# Substitutions in a helical minibinder against Streptomyces GrpE

The starting design is an 89-residue minibinder that lays its first two helices against a largely helical surface of the GrpE protein from Streptomyces. All complexes are modelled, and the binding outcomes are predicted from them rather than measured.

Target sequence: MPSTPPGAGTPTSASPTPTPPPLTAPVALEADALVELATAVWRLCNKVEAAEGTSAGVRRHLDAVVDALVESGVQTRSYDGTVFDPGLRMRVLAYQPMAGLERDEVVETVRPAVYLRGTPLALGEVIVGTPQEESDEAGGVAQ

Starting design: NKDDEREKETQFHIITAIYFAALAKIARDIEAALDDENYSDKDIEEMFKKFLRVLKSHLKFVLKYGMDGKYDPMIKRVIRKIEDFLKNN

Predicted starting complex, target first:
Amino acid sequence: MPSTPPGAGTPTSASPTPTPPPLTAPVALEADALVELATAVWRLCNKVEAAEGTSAGVRRHLDAVVDALVESGVQTRSYDGTVFDPGLRMRVLAYQPMAGLERDEVVETVRPAVYLRGTPLALGEVIVGTPQEESDEAGGVAQ
Amino acid sequence: NKDDEREKETQFHIITAIYFAALAKIARDIEAALDDENYSDKDIEEMFKKFLRVLKSHLKFVLKYGMDGKYDPMIKRVIRKIEDFLKNN
């Protein structure tokens, strides 16, 4: 960014007037806390879905919590099992060679993408599996 | 009087961050209880009922003000209710 107050890190050539800071610290703190709430509920959903024998009552109450968040515009997104596309906005934590893959795919979502009324508040954080048909490691090809 | 409104908006954003953090902790406590043999399904349902009550009483108001709203005098009441909840929990 051309030399201005606290937003001046990465150059952003835009307007002749100084660009105001994007978010105040209280709003950023609020957004981060909302992301943590949405993520915690997402983890609850995963645990209940994976468990055998979770009572219908527990499932109904969790659904009501999720519905309340969705009605307020808060949504999460997982990418497990999707074909990895570099155009997808996500943060790749690691690439992991795996047998049986024909192309890069997301094998695990560690944190969900979080949106508020369509505005991304957090990128999903994922582990990407890569194809493993290598017999030429001695050929000097970097991974 | 714009400065006064900015100060109240700042206070509102800070207290809502604390509110979301407290709710996130309740969600994590429920997750831990699901792994704990000492908690029955009824115990878990009661934890969810408390979570849902606290969430629904304030969530829509909090997000509407933060995204769409003008200052609303009821914000002071919401702040005090959240502060009281946090003191008692």

Binder Phe20, Phe48 and Phe51 cover a hydrophobic strip that includes target Leu34, Leu37, Val41, Leu44, Leu62 and Val65. Early in helix 1, binder Thr10 and His13 rest on target Pro26. Around this core, binder Glu31, Asp35, Lys60 and Asp68 form salt bridges with target Arg43, Lys47, Glu71 and Arg117, respectively. All substitutions are in the binder.

## Serine in place of Thr16, leucine in place of Ile18

The likely effect of this pair is that binding gets neither stronger nor weaker. Serine lacks threonine's methyl group but still lies against target Glu30, and position 18 has no consistent target contact with either side chain. The starting design remains the running best.

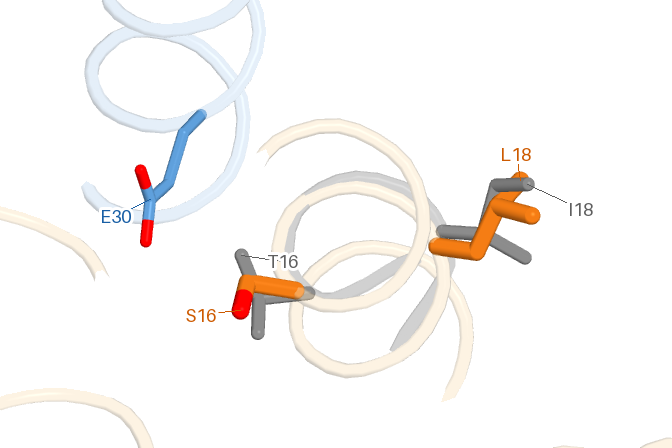
Serine in place of Thr16 and leucine in place of Ile18, with target Glu30; old side chains are gray, new ones orange and target residues blue. The close-ups each come from a single predicted structure, whose polar contacts are dashed; the text follows the consensus of the predictions, so the two can differ.

## Aspartate in place of Lys60

Benchmarked against the running best, this variant ranks equally for predicted binding. Reversing the charge removes the salt bridge to target Glu71 and leaves only a glancing contact with target Ser72, which suggests that this bridge contributes little. Lys60 stays.

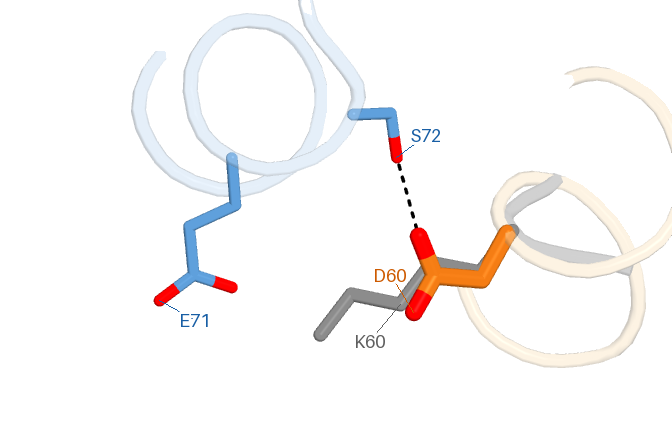
Aspartate in place of Lys60, with target Glu71 and Ser72.

## Phenylalanine in place of Leu59

Predicted binding after this substitution remains comparable. The ring keeps leucine's contacts with target Leu69 and Ser72 and also reaches target Leu34, Leu37 and Val74. There appears to be room for an aromatic group, but the wider contact brings no advantage, and it is not adopted.

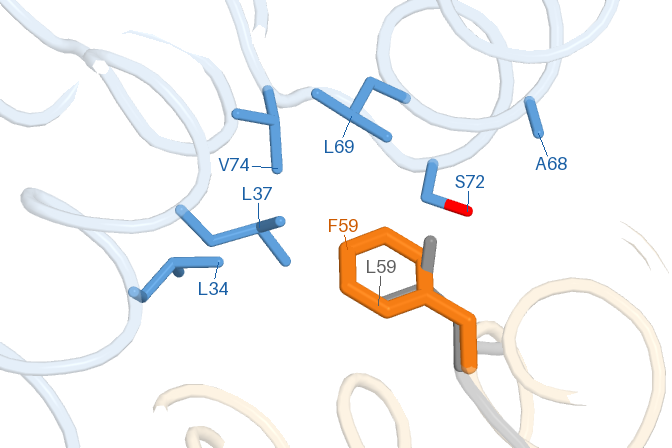
Phenylalanine in place of Leu59, with target Leu34, Leu37, Ala68, Leu69, Ser72 and Val74.

## Aspartate in place of Glu31, glutamate in place of Asp35

Modelled binding is preserved under this exchange. The shorter acid at position 31 trades a salt bridge with target Arg43 for one with target Lys47, to which it also makes a backbone hydrogen bond. The longer acid at position 35 still pairs with that lysine. This basic patch seems to accept either arrangement, and the original is kept.

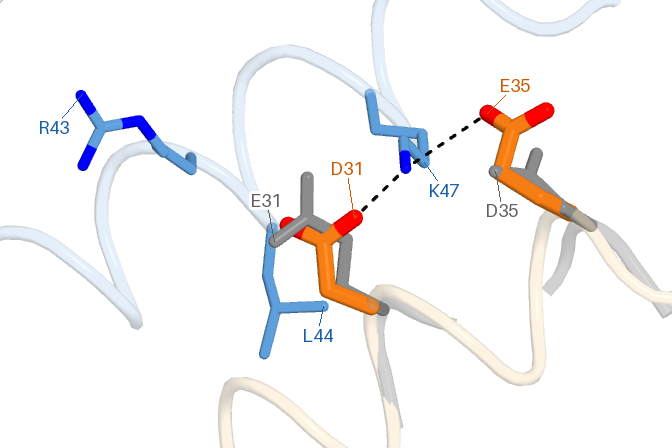
Aspartate in place of Glu31 and glutamate in place of Asp35, with target Arg43, Leu44 and Lys47.

## Glutamine in place of Glu31

This substitution is expected to make binding neither stronger nor weaker. The neutral amide gives up the bridge to target Arg43 but, being similar in size, still lies along target Leu44 and Lys47. The charge therefore looks dispensable. Glu31 stays.

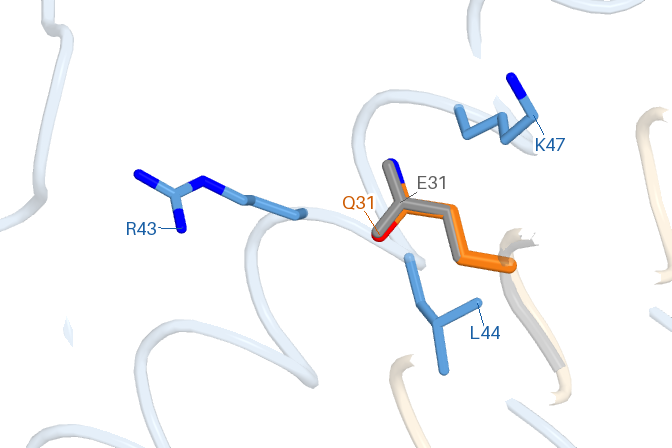
Glutamine in place of Glu31, with target Arg43, Leu44 and Lys47.

## Asparagine in place of Asp35

This variant ranks level with the running best for predicted binding. A hydrogen bond to target Lys47 replaces the salt bridge, so a neutral acceptor apparently serves as well as a carboxylate. It is not carried forward.

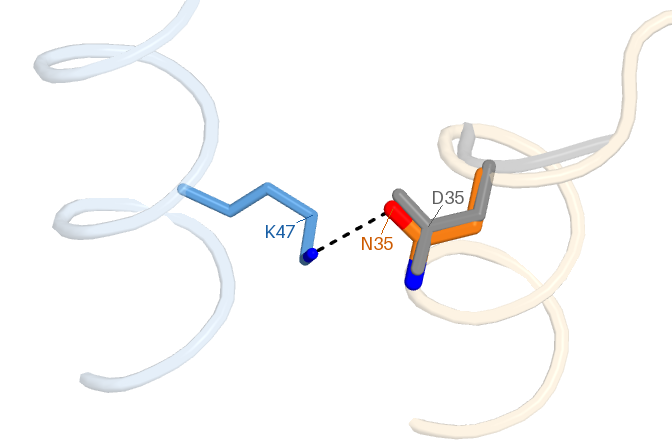
Asparagine in place of Asp35, with target Lys47.

## Leucine in place of Ala21, valine in place of Asp41

Computed binding remains comparable after these substitutions. Whereas alanine only grazes target Ala33, leucine settles against it and target Glu36. Valine, at the start of helix 2, loosens aspartate's contact with target Ser55 and only brushes target Val58. A gain may offset a loss, or neither may matter; both substitutions are set aside.

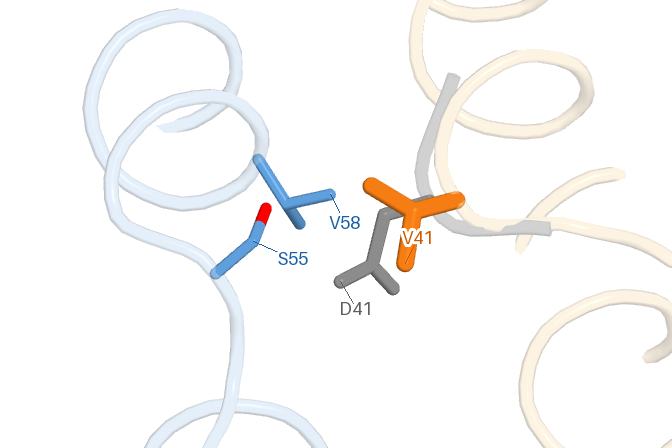
Valine in place of Asp41, with target Ser55 and Val58.

## Leucine in place of His13, alanine in place of Glu45

Binding is predicted to be preserved under this pair. Leucine still covers target Pro26 and Val27 but cannot make histidine's hydrogen bond to target Glu30. Alanine gives up most of glutamate's contact with target Gly57, Val58 and His61. Neither polar side chain seems essential, and the running best is unchanged.

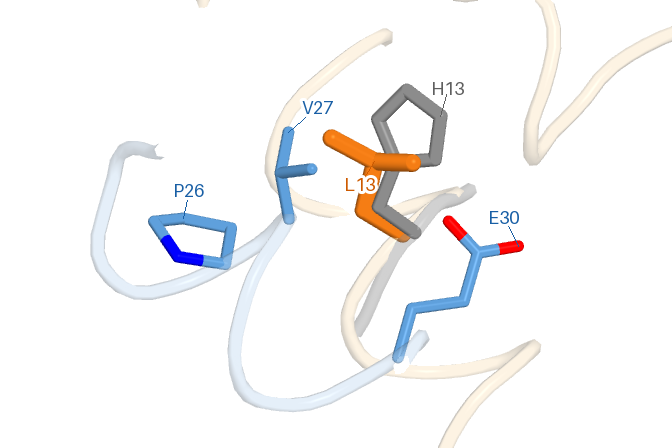
Leucine in place of His13, with target Pro26, Val27 and Glu30.

## Isoleucine in place of Phe20, leucine in place of Phe48

The predicted effect of replacing both rings is neither stronger nor weaker binding. Isoleucine keeps target Ala33 and Leu34 and exchanges target Glu30 for Leu37. Leucine keeps target His61 and Leu62 and gains target Val58, but no longer reaches target Leu44 or Val65. The strip appears to tolerate branched aliphatic side chains, although the phenylalanines are retained.

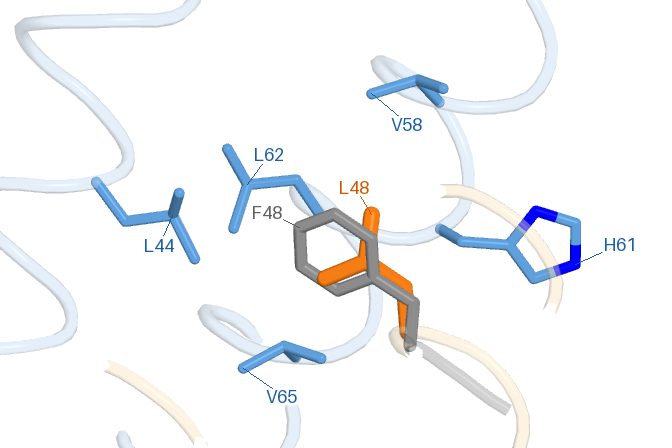
Leucine in place of Phe48, with target Leu44, Val58, His61, Leu62 and Val65.

## Tyrosine in place of Ala17, glutamate in place of Asp35

Against the running best, this variant ranks equally for computed binding. Tyrosine stays on target Leu29 and meets target Ala33 instead of Glu30, while glutamate maintains the bridge to target Lys47. Nearby, binder Thr10 leaves target Pro26. Contact seems merely redistributed, and neither substitution is kept.

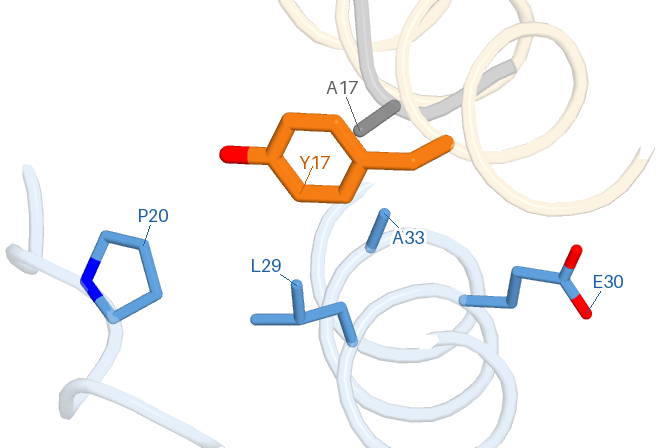
Tyrosine in place of Ala17, with target Pro20, Leu29, Glu30 and Ala33.

## Isoleucine in place of Leu52

Modelled binding stays comparable after this substitution. Isoleucine remains on target Val65 and contacts target His61 rather than Ala64, plausibly an even trade between hydrophobic side chains of equal size. The starting design is still the running best.

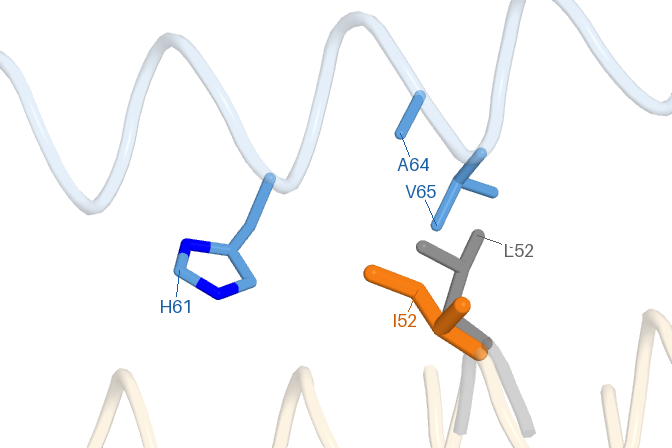
Isoleucine in place of Leu52, with target His61, Ala64 and Val65.

## Serine in place of Thr16, aspartate in place of Tyr65

Predicted binding is improved under this pair. Serine adds a hydrogen bond to the existing contact with target Glu30, and binder Phe20 reaches target Leu37, while the bridges from binder Glu31 and Lys60 disappear. Position 65 has no consistent target contact before or after.

Ser16 gives no gain when paired with Leu18, so Asp65 may act indirectly, perhaps by altering the fold at the end of helix 2. Neither substitution is tested alone, however, and the contacts do not settle the cause. Both enter the new running best.

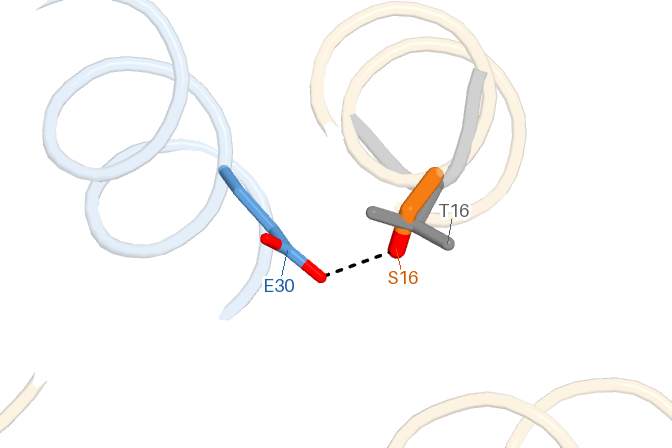
Serine in place of Thr16, with target Glu30.

## Methionine in place of Leu52

With methionine here, binding is expected to get neither stronger nor weaker. The flexible side chain holds target Val65 but loses target Ala64, and binder Leu55 and Lys56 also shed contacts. Every residue tried at position 52 touches target Val65, which may be sufficient. Leu52 stays.

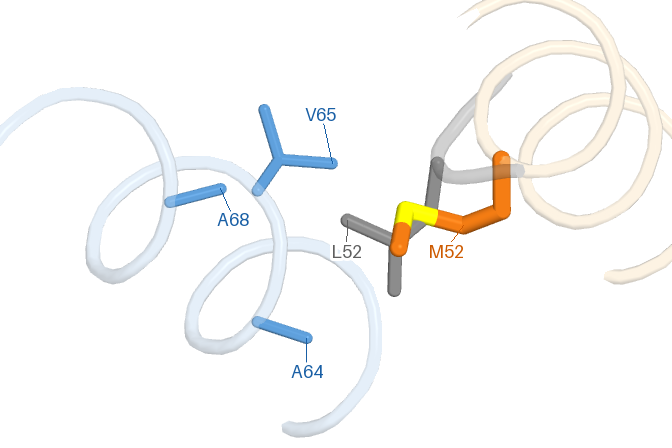
Methionine in place of Leu52, with target Ala64, Val65 and Ala68.

## Isoleucine in place of Thr10

Benchmarked against the running best, this variant ranks higher for predicted binding. Threonine contacts target Pro26, whereas isoleucine spans both that residue and Pro21 in the adjoining target loop. Proline rings are nonpolar, so a larger hydrocarbon side chain probably suits them better than one bearing a hydroxyl.

Elsewhere, binder Asp41 gains a hydrogen bond to target Ser55, and binder Tyr71 meets target Arg117. The hydrogen bond from binder Ser16 to target Glu30 is lost, suggesting that it is not essential. Ile10 joins the running best.

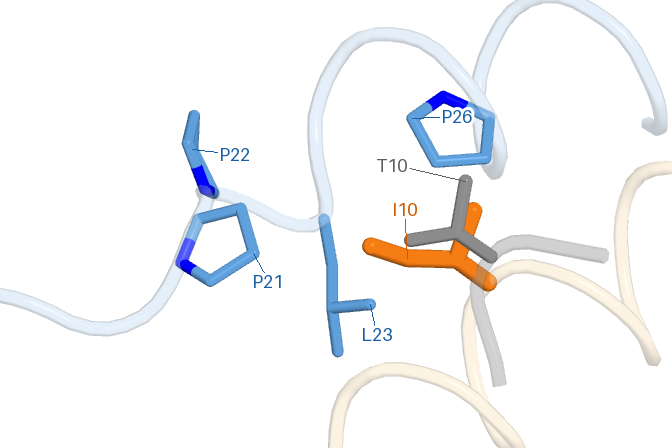
Isoleucine in place of Thr10, with target Pro21, Pro22, Leu23 and Pro26.

## Valine in place of Ala21, serine in place of Met74

Predicted binding deteriorates after these substitutions. Valine, like alanine, only skims target Ala33. In the running best, Met74 of helix 3 lies against target Glu71 and Ser72, and the short, polar serine holds neither. This loss is a plausible cause, although the pairing prevents a firm attribution. Both are discarded.

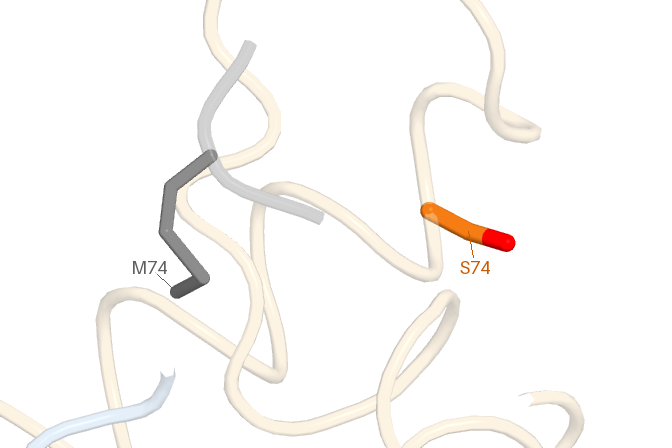
Serine in place of Met74, with the old binder laid onto the new pose and no target residue close enough to draw.

## Histidine in place of Leu59, arginine in place of Lys81

Modelled binding is impaired under this pair, and the pose shifts. Position 59 is marginal to the interface with either leucine or histidine in this background. Binder Lys81 forms a salt bridge with target Glu71, but arginine, despite its like charge, finds no steady partner. In the core, binder Phe48 loses target Val65 and binder Phe51 loses target Val41. These losses may explain the decline, but either substitution could cause the shift. Neither is kept.

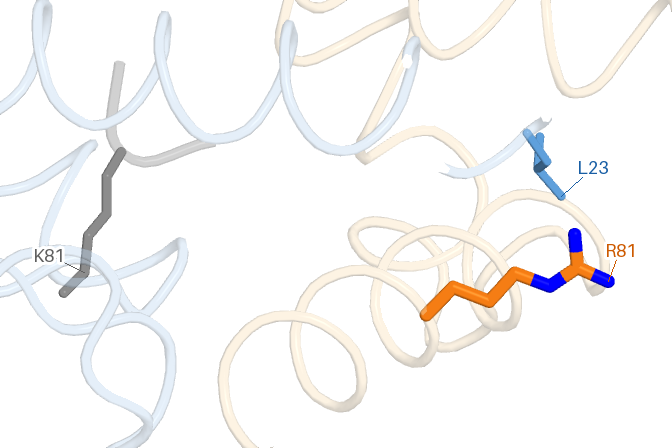
Arginine in place of Lys81, with target Leu23 and the old binder laid onto the new pose.

## The final design

The best design overall carries isoleucine in place of Thr10, serine in place of Thr16 and aspartate in place of Tyr65. It ranks far above the starting design for predicted binding, and its interface is modelled with confidence.

Final design: NKDDEREKEIQFHIISAIYFAALAKIARDIEAALDDENYSDKDIEEMFKKFLRVLKSHLKFVLKDGMDGKYDPMIKRVIRKIEDFLKNN

Binder helix 3 now covers target Ala68, Glu71 and Ser72, which initially face the later part of helix 2. The contacts do not establish which substitution brings this about.

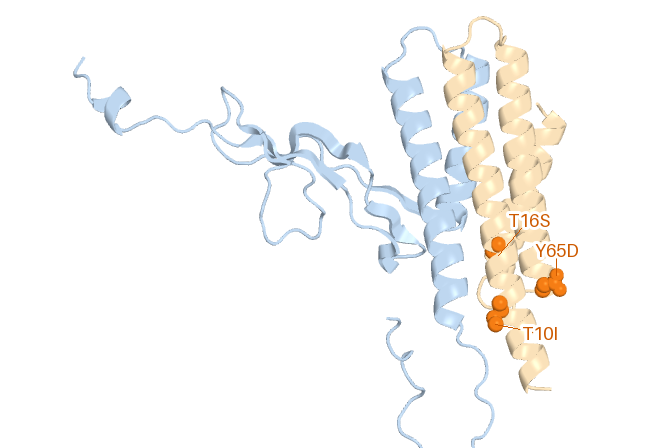
The final complex, with the target pale blue, the binder pale orange and the side chains that differ from the start as orange spheres.

## What this target wants from a binder

The predictions favor hydrophobic coverage of the target's leucine and valine strip, centered on binder positions 20, 48, 51 and 52; aliphatic residues are tolerated at 20 and 48, and isoleucine or methionine at 52. They also favor a nonpolar side chain at position 10 that reaches target Pro21 and Pro26, the only gain traced to a single substitution. Ser16 and Asp65 are supported as a pair.

Near target Lys47, binder positions 31 and 35 each accept an acid or an amide, and varying them brings no predicted gain. On helix 3, the favored design sets Met74 against target Glu71 and Ser72, with binder Arg77 and Lys81 pairing with that glutamate. The paired substitutions that fare worse argue against a small polar residue at position 74 and against assuming that arginine can stand in for Lys81, although Val21 and His59 may share the responsibility.